Designing a minibinder against a DUF3168 domain-containing protein

The target is a DUF3168 domain-containing protein: MASAESVTYGALKALAGGRVYPDVAPASPVKPYIVYQSVGGTDETTFDGADTLQNSRMQVSVWSISRSEAASIIKQVRAALTAEPVQGVPIGAPVSVYEDDTKLYGSQQDFSIWYQE

The starting minibinder is: SEAARRALRRQYEFRLRDIDAGRRTLRRIIREAAERGEAGKKTARVKHRVTIGGVEVPFSLEILLHPENLDEVDRAFAEYMRRLREAYEEAQ

The two are predicted to dock like this:
Amino acid sequence: MASAESVTYGALKALAGGRVYPDVAPASPVKPYIVYQSVGGTDETTFDGADTLQNSRMQVSVWSISRSEAASIIKQVRAALTAEPVQGVPIGAPVSVYEDDTKLYGSQQDFSIWYQE
Amino acid sequence: SEAARRALRRQYEFRLRDIDAGRRTLRRIIREAAERGEAGKKTARVKHRVTIGGVEVPFSLEILLHPENLDEVDRAFAEYMRRLREAYEEAQ
Repeated sequence: MASAESVTYGALKALAGGRVYPDVAPASPVKPYIVYQSVGGTDETTFDGADTLQNSRMQVSVWSISRSEAASIIKQVRAALTAEPVQGVPIGAPVSVYEDDTKLYGSQQDFSIWYQE
Repeated sequence: SEAARRALRRQYEFRLRDIDAGRRTLRRIIREAAERGEAGKKTARVKHRVTIGGVEVPFSLEILLHPENLDEVDRAFAEYMRRLREAYEEAQ
């Protein structure tokens, strides 16, 4: 049994020192860390039922005190998610951000991920 | 406009790659089932659709997870890509 989240975690779990979190990071997380979350696509229909091939748009965000480190890790994320078994497809280009509240550099990339429930 | 045409082409190219990723994923699932000695024990259902240029392109496939059906997977997804191309060309 798989979900988009479990497939994503399985591919990313060795990155960022294993600091890979669904939806939201814990309070005061050790840096760098990765957050992933399923986000809605406008043009795809979800399916229900066992043995159904599904598609999800997954947003992955890398947070670091170093811009170069965030950029390096998002490249590793792309390599991991585009390889087997995930075979995901990057959506658009990675986005560079800076969060004033946390003083962290972010690199964000969305992926289309196919998976079997 | 030129910007709109470029954006439509980028959307089309992404959709094509994404549909191909679905094809490759279903093929991998079939191969893995066979490696586990489970070929032909389950059926997969795929329902997907994309929109390009305001045109909706639906897709549906129900298929036994057996290596004998890998060619059918390829043919079904090729037809899906063909219909996407037709919709893209009409939207230009």

All structures and binding effects here are model predictions, and experiments might show something different.

The way I read the prediction, the binder replacement T25→M is a non-event for binding. T25, on the binder's first helix, rests against target W114, and methionine keeps that contact while reaching target L53. Meanwhile, binder R28 and R31 lose their contacts with target E84, so the gains and losses may cancel. The starting design remains the reference, the best design so far, on which each new variant is built.

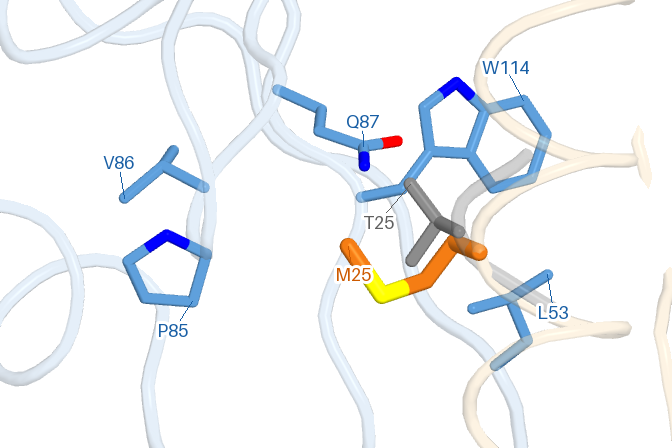
T25→M, with the old side chain in gray, the new one in orange, and target L53, P85, V86, Q87 and W114 in blue. Dashes in these pictures mark polar contacts in a single prediction; some don't hold up in repeat predictions, and the text doesn't count them.

Following A21→G, the target is predicted to be bound worse than by the reference. Alanine and glycine at this helical position both only graze target Q87, V89 and W114, so the contacts do not explain the loss. I suspect that the more flexible glycine makes the helix less stable. A21 stays.

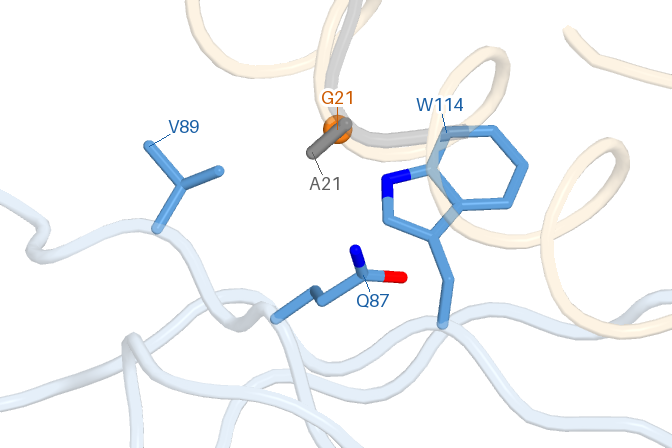
A21→G beside target Q87, V89 and W114.

Binding is computed for R49→H, and the replacement hurts it. R49, on the binder's first strand, lightly brushes target D43, E44 and T45, whereas histidine holds no lasting contact. A long, positive side chain probably suits this acidic patch even without a firm salt bridge, and the shorter, mostly neutral histidine would give up that attraction. Arginine is retained.

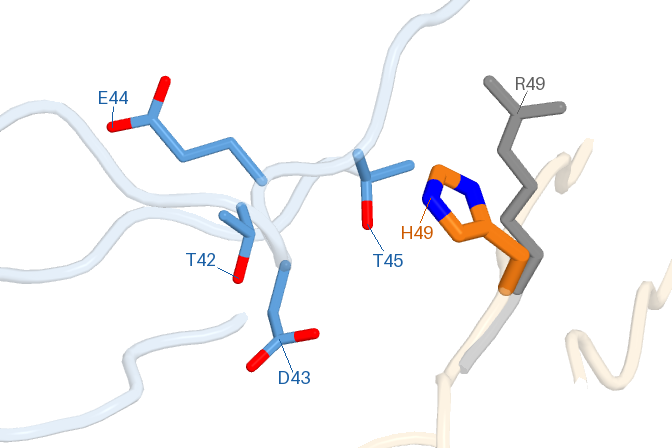
R49→H near target T42, D43, E44 and T45.

With H48→R in place, the binder is expected to match the reference. On the first strand, H48 lies against target W114. Arginine preserves this, adding a salt bridge to target D43 and a hydrogen bond to target N55. Binder D18 also settles against W114, while binder R28 slips off target E84. The new polar contacts may only repay the cost of stripping water from them, and H48 stays.

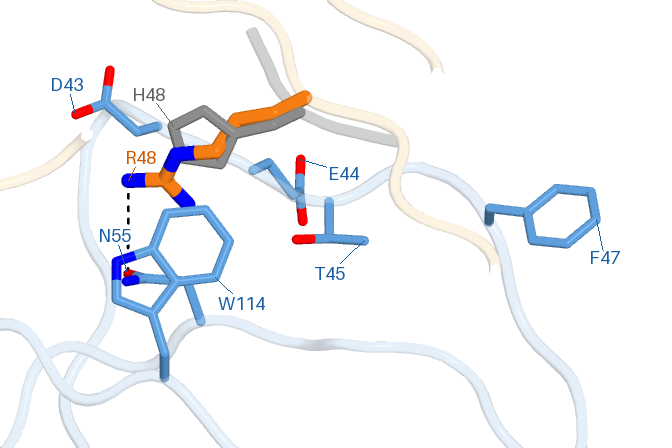
H48→R among target D43, E44, T45, F47, N55 and W114.

As I see it, T25→V is a predicted gain for binding. Valine has nearly the shape of threonine, with a methyl in place of the hydroxyl. It still sits on target W114 and now also meets target Q87, although the salt bridge from binder R31 to target E84 goes. Since methionine brings no benefit, I infer that this spot prefers a side chain that is compact as well as nonpolar. This variant becomes the reference.

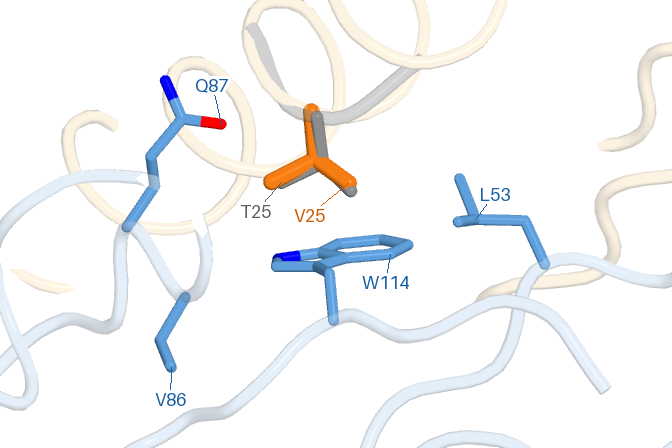
T25→V with target L53, V86, Q87 and W114.

After F14→I, the target is expected to be bound far worse than by the reference. F14 extends from the first helix onto target V89, I91 and S112. Isoleucine makes no stable contact with the target, and binder R15 loses its salt bridge to target D43. Hydrophobicity alone seems insufficient, probably because the shorter, branched side chain lacks the reach and flat face of the ring. F14 is kept.

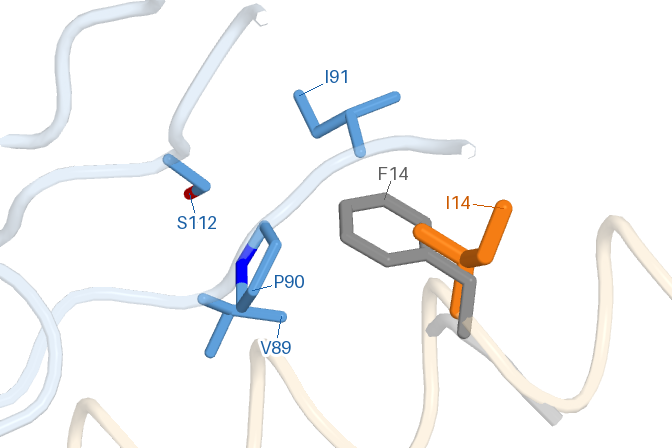
F14→I by target V89, P90, I91 and S112.

Binding is modelled for L65→T, which neither helps nor hurts. L65 sits in a binder loop and only skims target Q116, and the smaller, polar threonine has no persistent contact. There seems to be little to lose at this fringe of the interface, and the reference is unchanged.

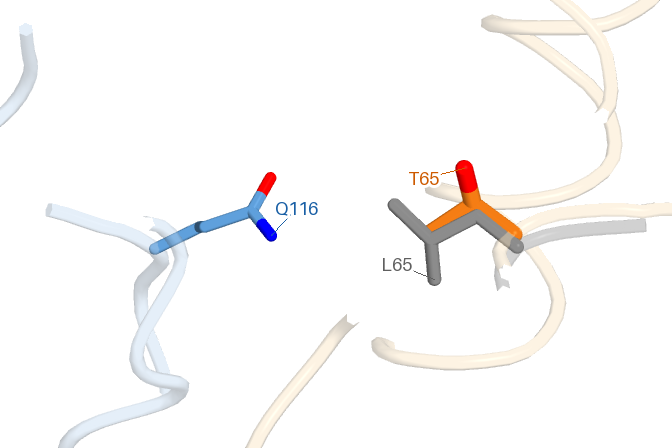
L65→T and target Q116.

Carrying K47→R, the binder is predicted to equal the reference. In the reference, this strand lysine has no settled contact with the target. Arginine lies against target F47, and binder R45 picks up target T52. Lysine itself reaches F47 in the starting design, so this looks like a contact that comes and goes at little cost. K47 stays.

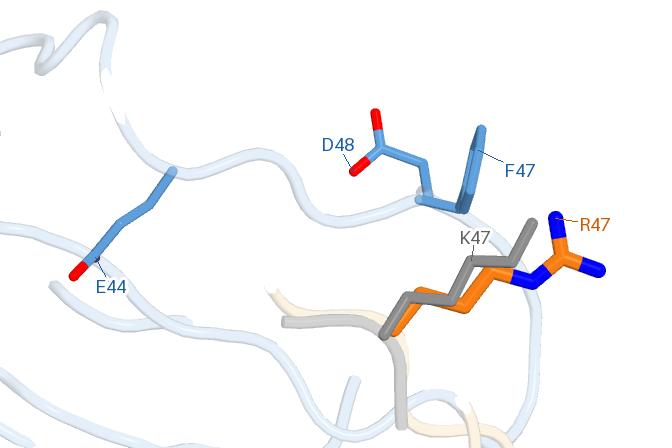
K47→R near target E44, F47 and D48.

By my reading of the model, A21→R is a large loss for binding. Where alanine hardly reaches target Q87, V89 and W114, arginine presses against them and hydrogen bonds to the Q87 backbone. The added contacts do not account for the result. My inference is that a bulky, charged group crowds the space between helix and target. Taken with the glycine variant, this points to a small residue that supports the helix, and alanine remains.

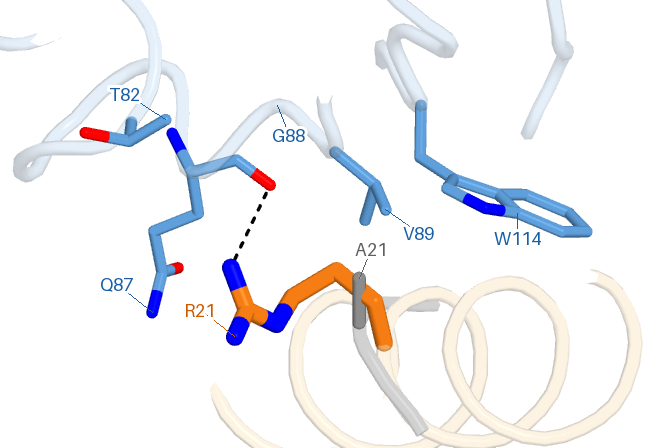
A21→R with target T82, Q87, G88, V89 and W114.

Following R17→K, the target is predicted to be bound as well as by the reference. Either side chain at this helical position makes only glancing contact with target V89. The positive charge is conserved, and nothing appears to depend on arginine's guanidinium group. The replacement is not carried forward.

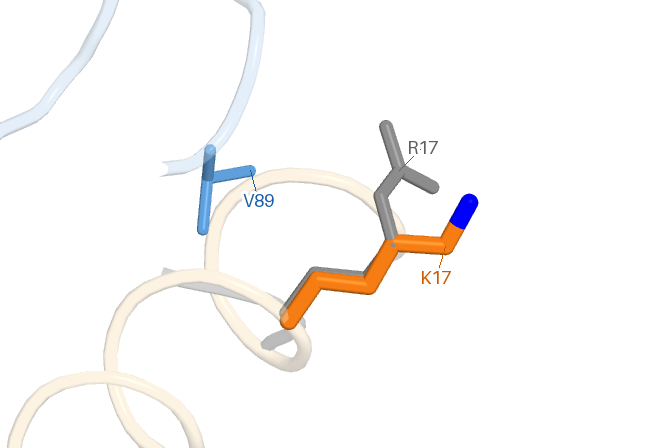
R17→K next to target V89.

Binding is computed for F14→Y, and it is neither helped nor hurt. Tyrosine still covers target V89 and I91, though no longer S112, and binder R31 regains its salt bridge to target E84. Set beside isoleucine, this suggests that what matters is an aromatic ring on the hydrophobic patch, with the extra hydroxyl merely tolerated. The reference keeps F14.

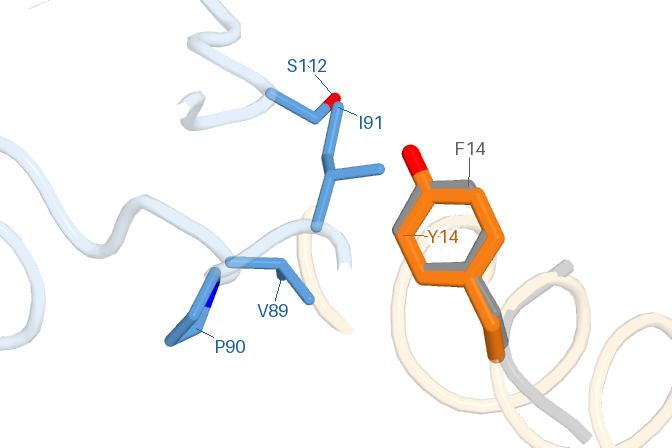
F14→Y alongside target V89, P90, I91 and S112.

With V25→I in place, the binder is expected to underperform the reference. Isoleucine touches target Q87 and W114 just as valine does, but the surroundings shift. Binder R28 trades its hydrogen bond to Q87 for a salt bridge to target E84, binder R24 bonds to Q87 instead, and binder R49 meets target E44. None of this clearly explains the loss, though the extra carbon may overfill a site that valine fits closely. V25 stays.

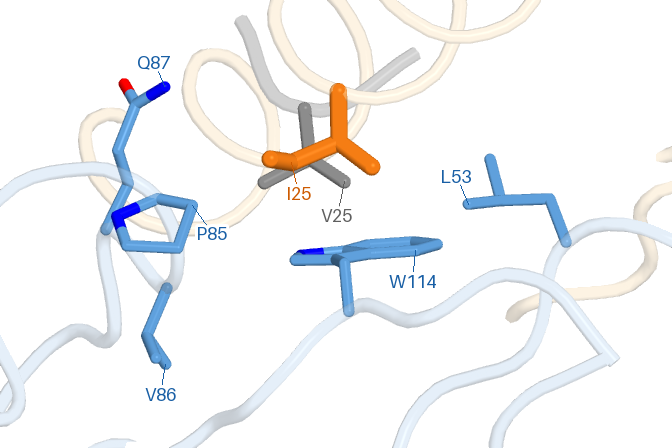
V25→I amid target L53, P85, V86, Q87 and W114.

The way I see it, A44→L is a gain in modelled binding. A44, on the first strand, scarcely reaches target D51 and Q116. Leucine lies against both and also against target T52 and L53, while neighboring binder R45 gains contact with T52. The larger nonpolar side chain probably fills space left empty where the binder's strand pairs with the target's. This variant, which also carries V25, is the new reference.

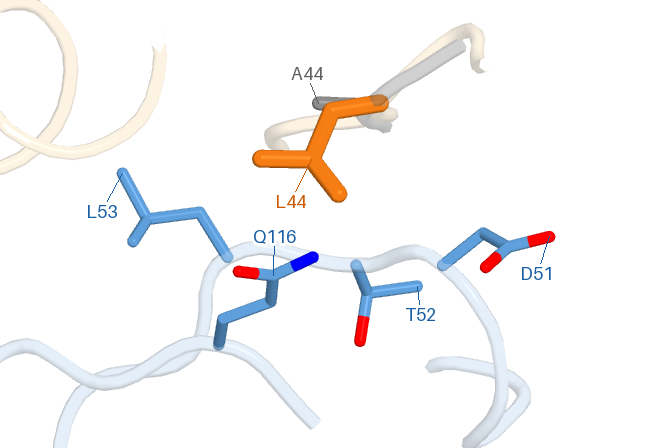
A44→L with target D51, T52, L53 and Q116.

After K42→R, the target is expected to be bound about as well as by the reference. K42, in a binder loop, leans on target D51 and forms a salt bridge with it, and arginine keeps only the bridge. Elsewhere, binder R49 gains a hydrogen bond to target T45, while binder D18 comes near the like charge of target E44. Either positive residue appears to serve, and K42 is retained.

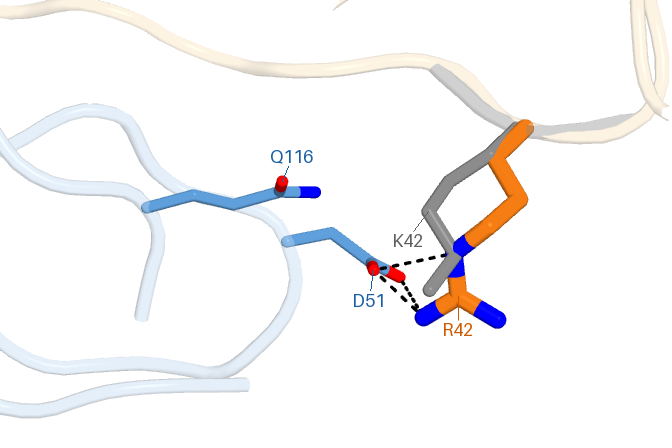
K42→R near target D51 and Q116.

Binding is modelled for L44→V, which leaves it about the same. Valine holds on to target T52 and L53 but gives up target D51 and Q116, and binder K42 no longer rests against D51. The advantage over alanine may therefore come mainly from covering T52 and L53, which both larger residues do. Leucine remains in the reference.

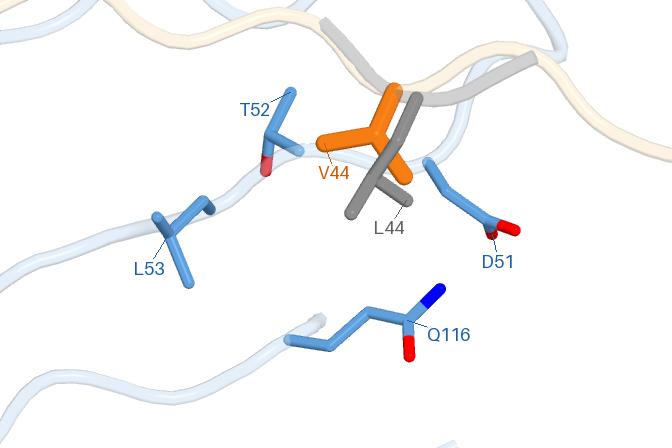
L44→V beside target D51, T52, L53 and Q116.

With G22→P, the binder is predicted to fall short of the reference. G22, within the first helix, is just in reach of target L53 and W114. Proline sits against W114, and binder R45 gains contact with target F47. However, binder D18 loses its hydrogen bonds to W114, and binder F14 comes off target V89. Proline lacks the amide hydrogen that a helix needs, so it probably distorts this one and displaces those residues. G22 stays.

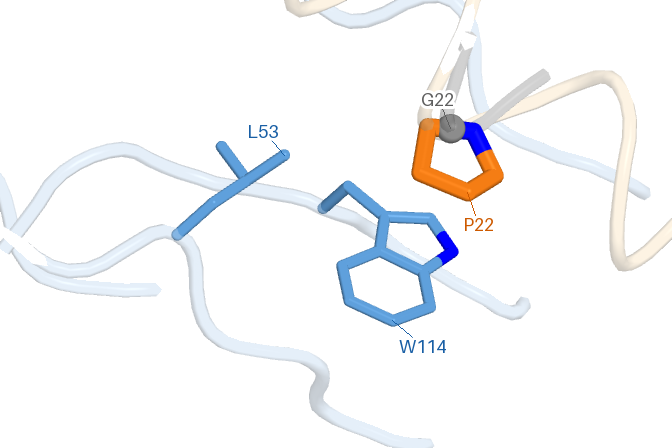
G22→P next to target L53 and W114.

The best design overall carries T25→V + A44→L. It is predicted to bind far better than the starting design, and its interface is modelled with confidence. Its sequence is: SEAARRALRRQYEFRLRDIDAGRRVLRRIIREAAERGEAGKKTLRVKHRVTIGGVEVPFSLEILLHPENLDEVDRAFAEYMRRLREAYEEAQ

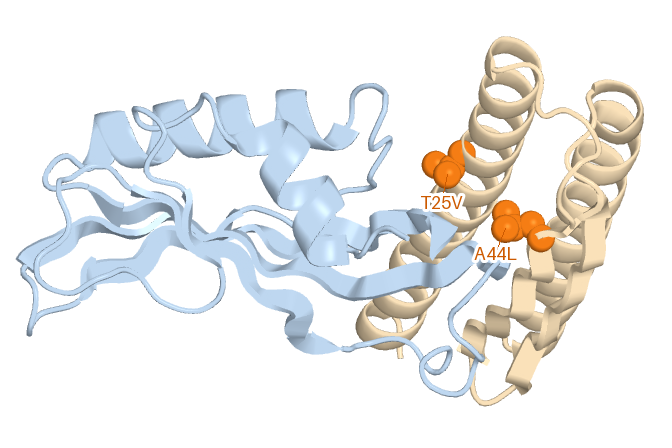
The whole final complex, with the target in pale blue, the binder in pale orange, and the side chains from T25→V + A44→L as orange spheres.

The predictions favor a binder that lays a helix across target W114 and pairs a strand with target D51 to L53. On the helix, position 14 wants an aromatic ring, phenylalanine or tyrosine, over target V89 and I91. Position 25 does best with a compact, nonpolar valine against target Q87 and W114, and position 21 with alanine. On the strand, position 44 wants leucine or valine over target T52 and L53, and position 49 prefers arginine to histidine beside target D43 and E44. In the loop, lysine or arginine at 42 can pair with target D51.

Other modelled contacts look worth preserving, though no variant tests them directly. Binder D18 hydrogen bonds to target S112 and W114, binder R28 engages target E84, P85 and Q87, and the backbone of binder R45 pairs with target D51 and L53.

The predictions argue most strongly against isoleucine at binder position 14 and arginine at 21, and also against glycine at 21, proline at 22 and isoleucine at 25. Extra contacts from arginine at 47 or 48 bring no predicted benefit. The computed gains come from nonpolar side chains sized to the space available.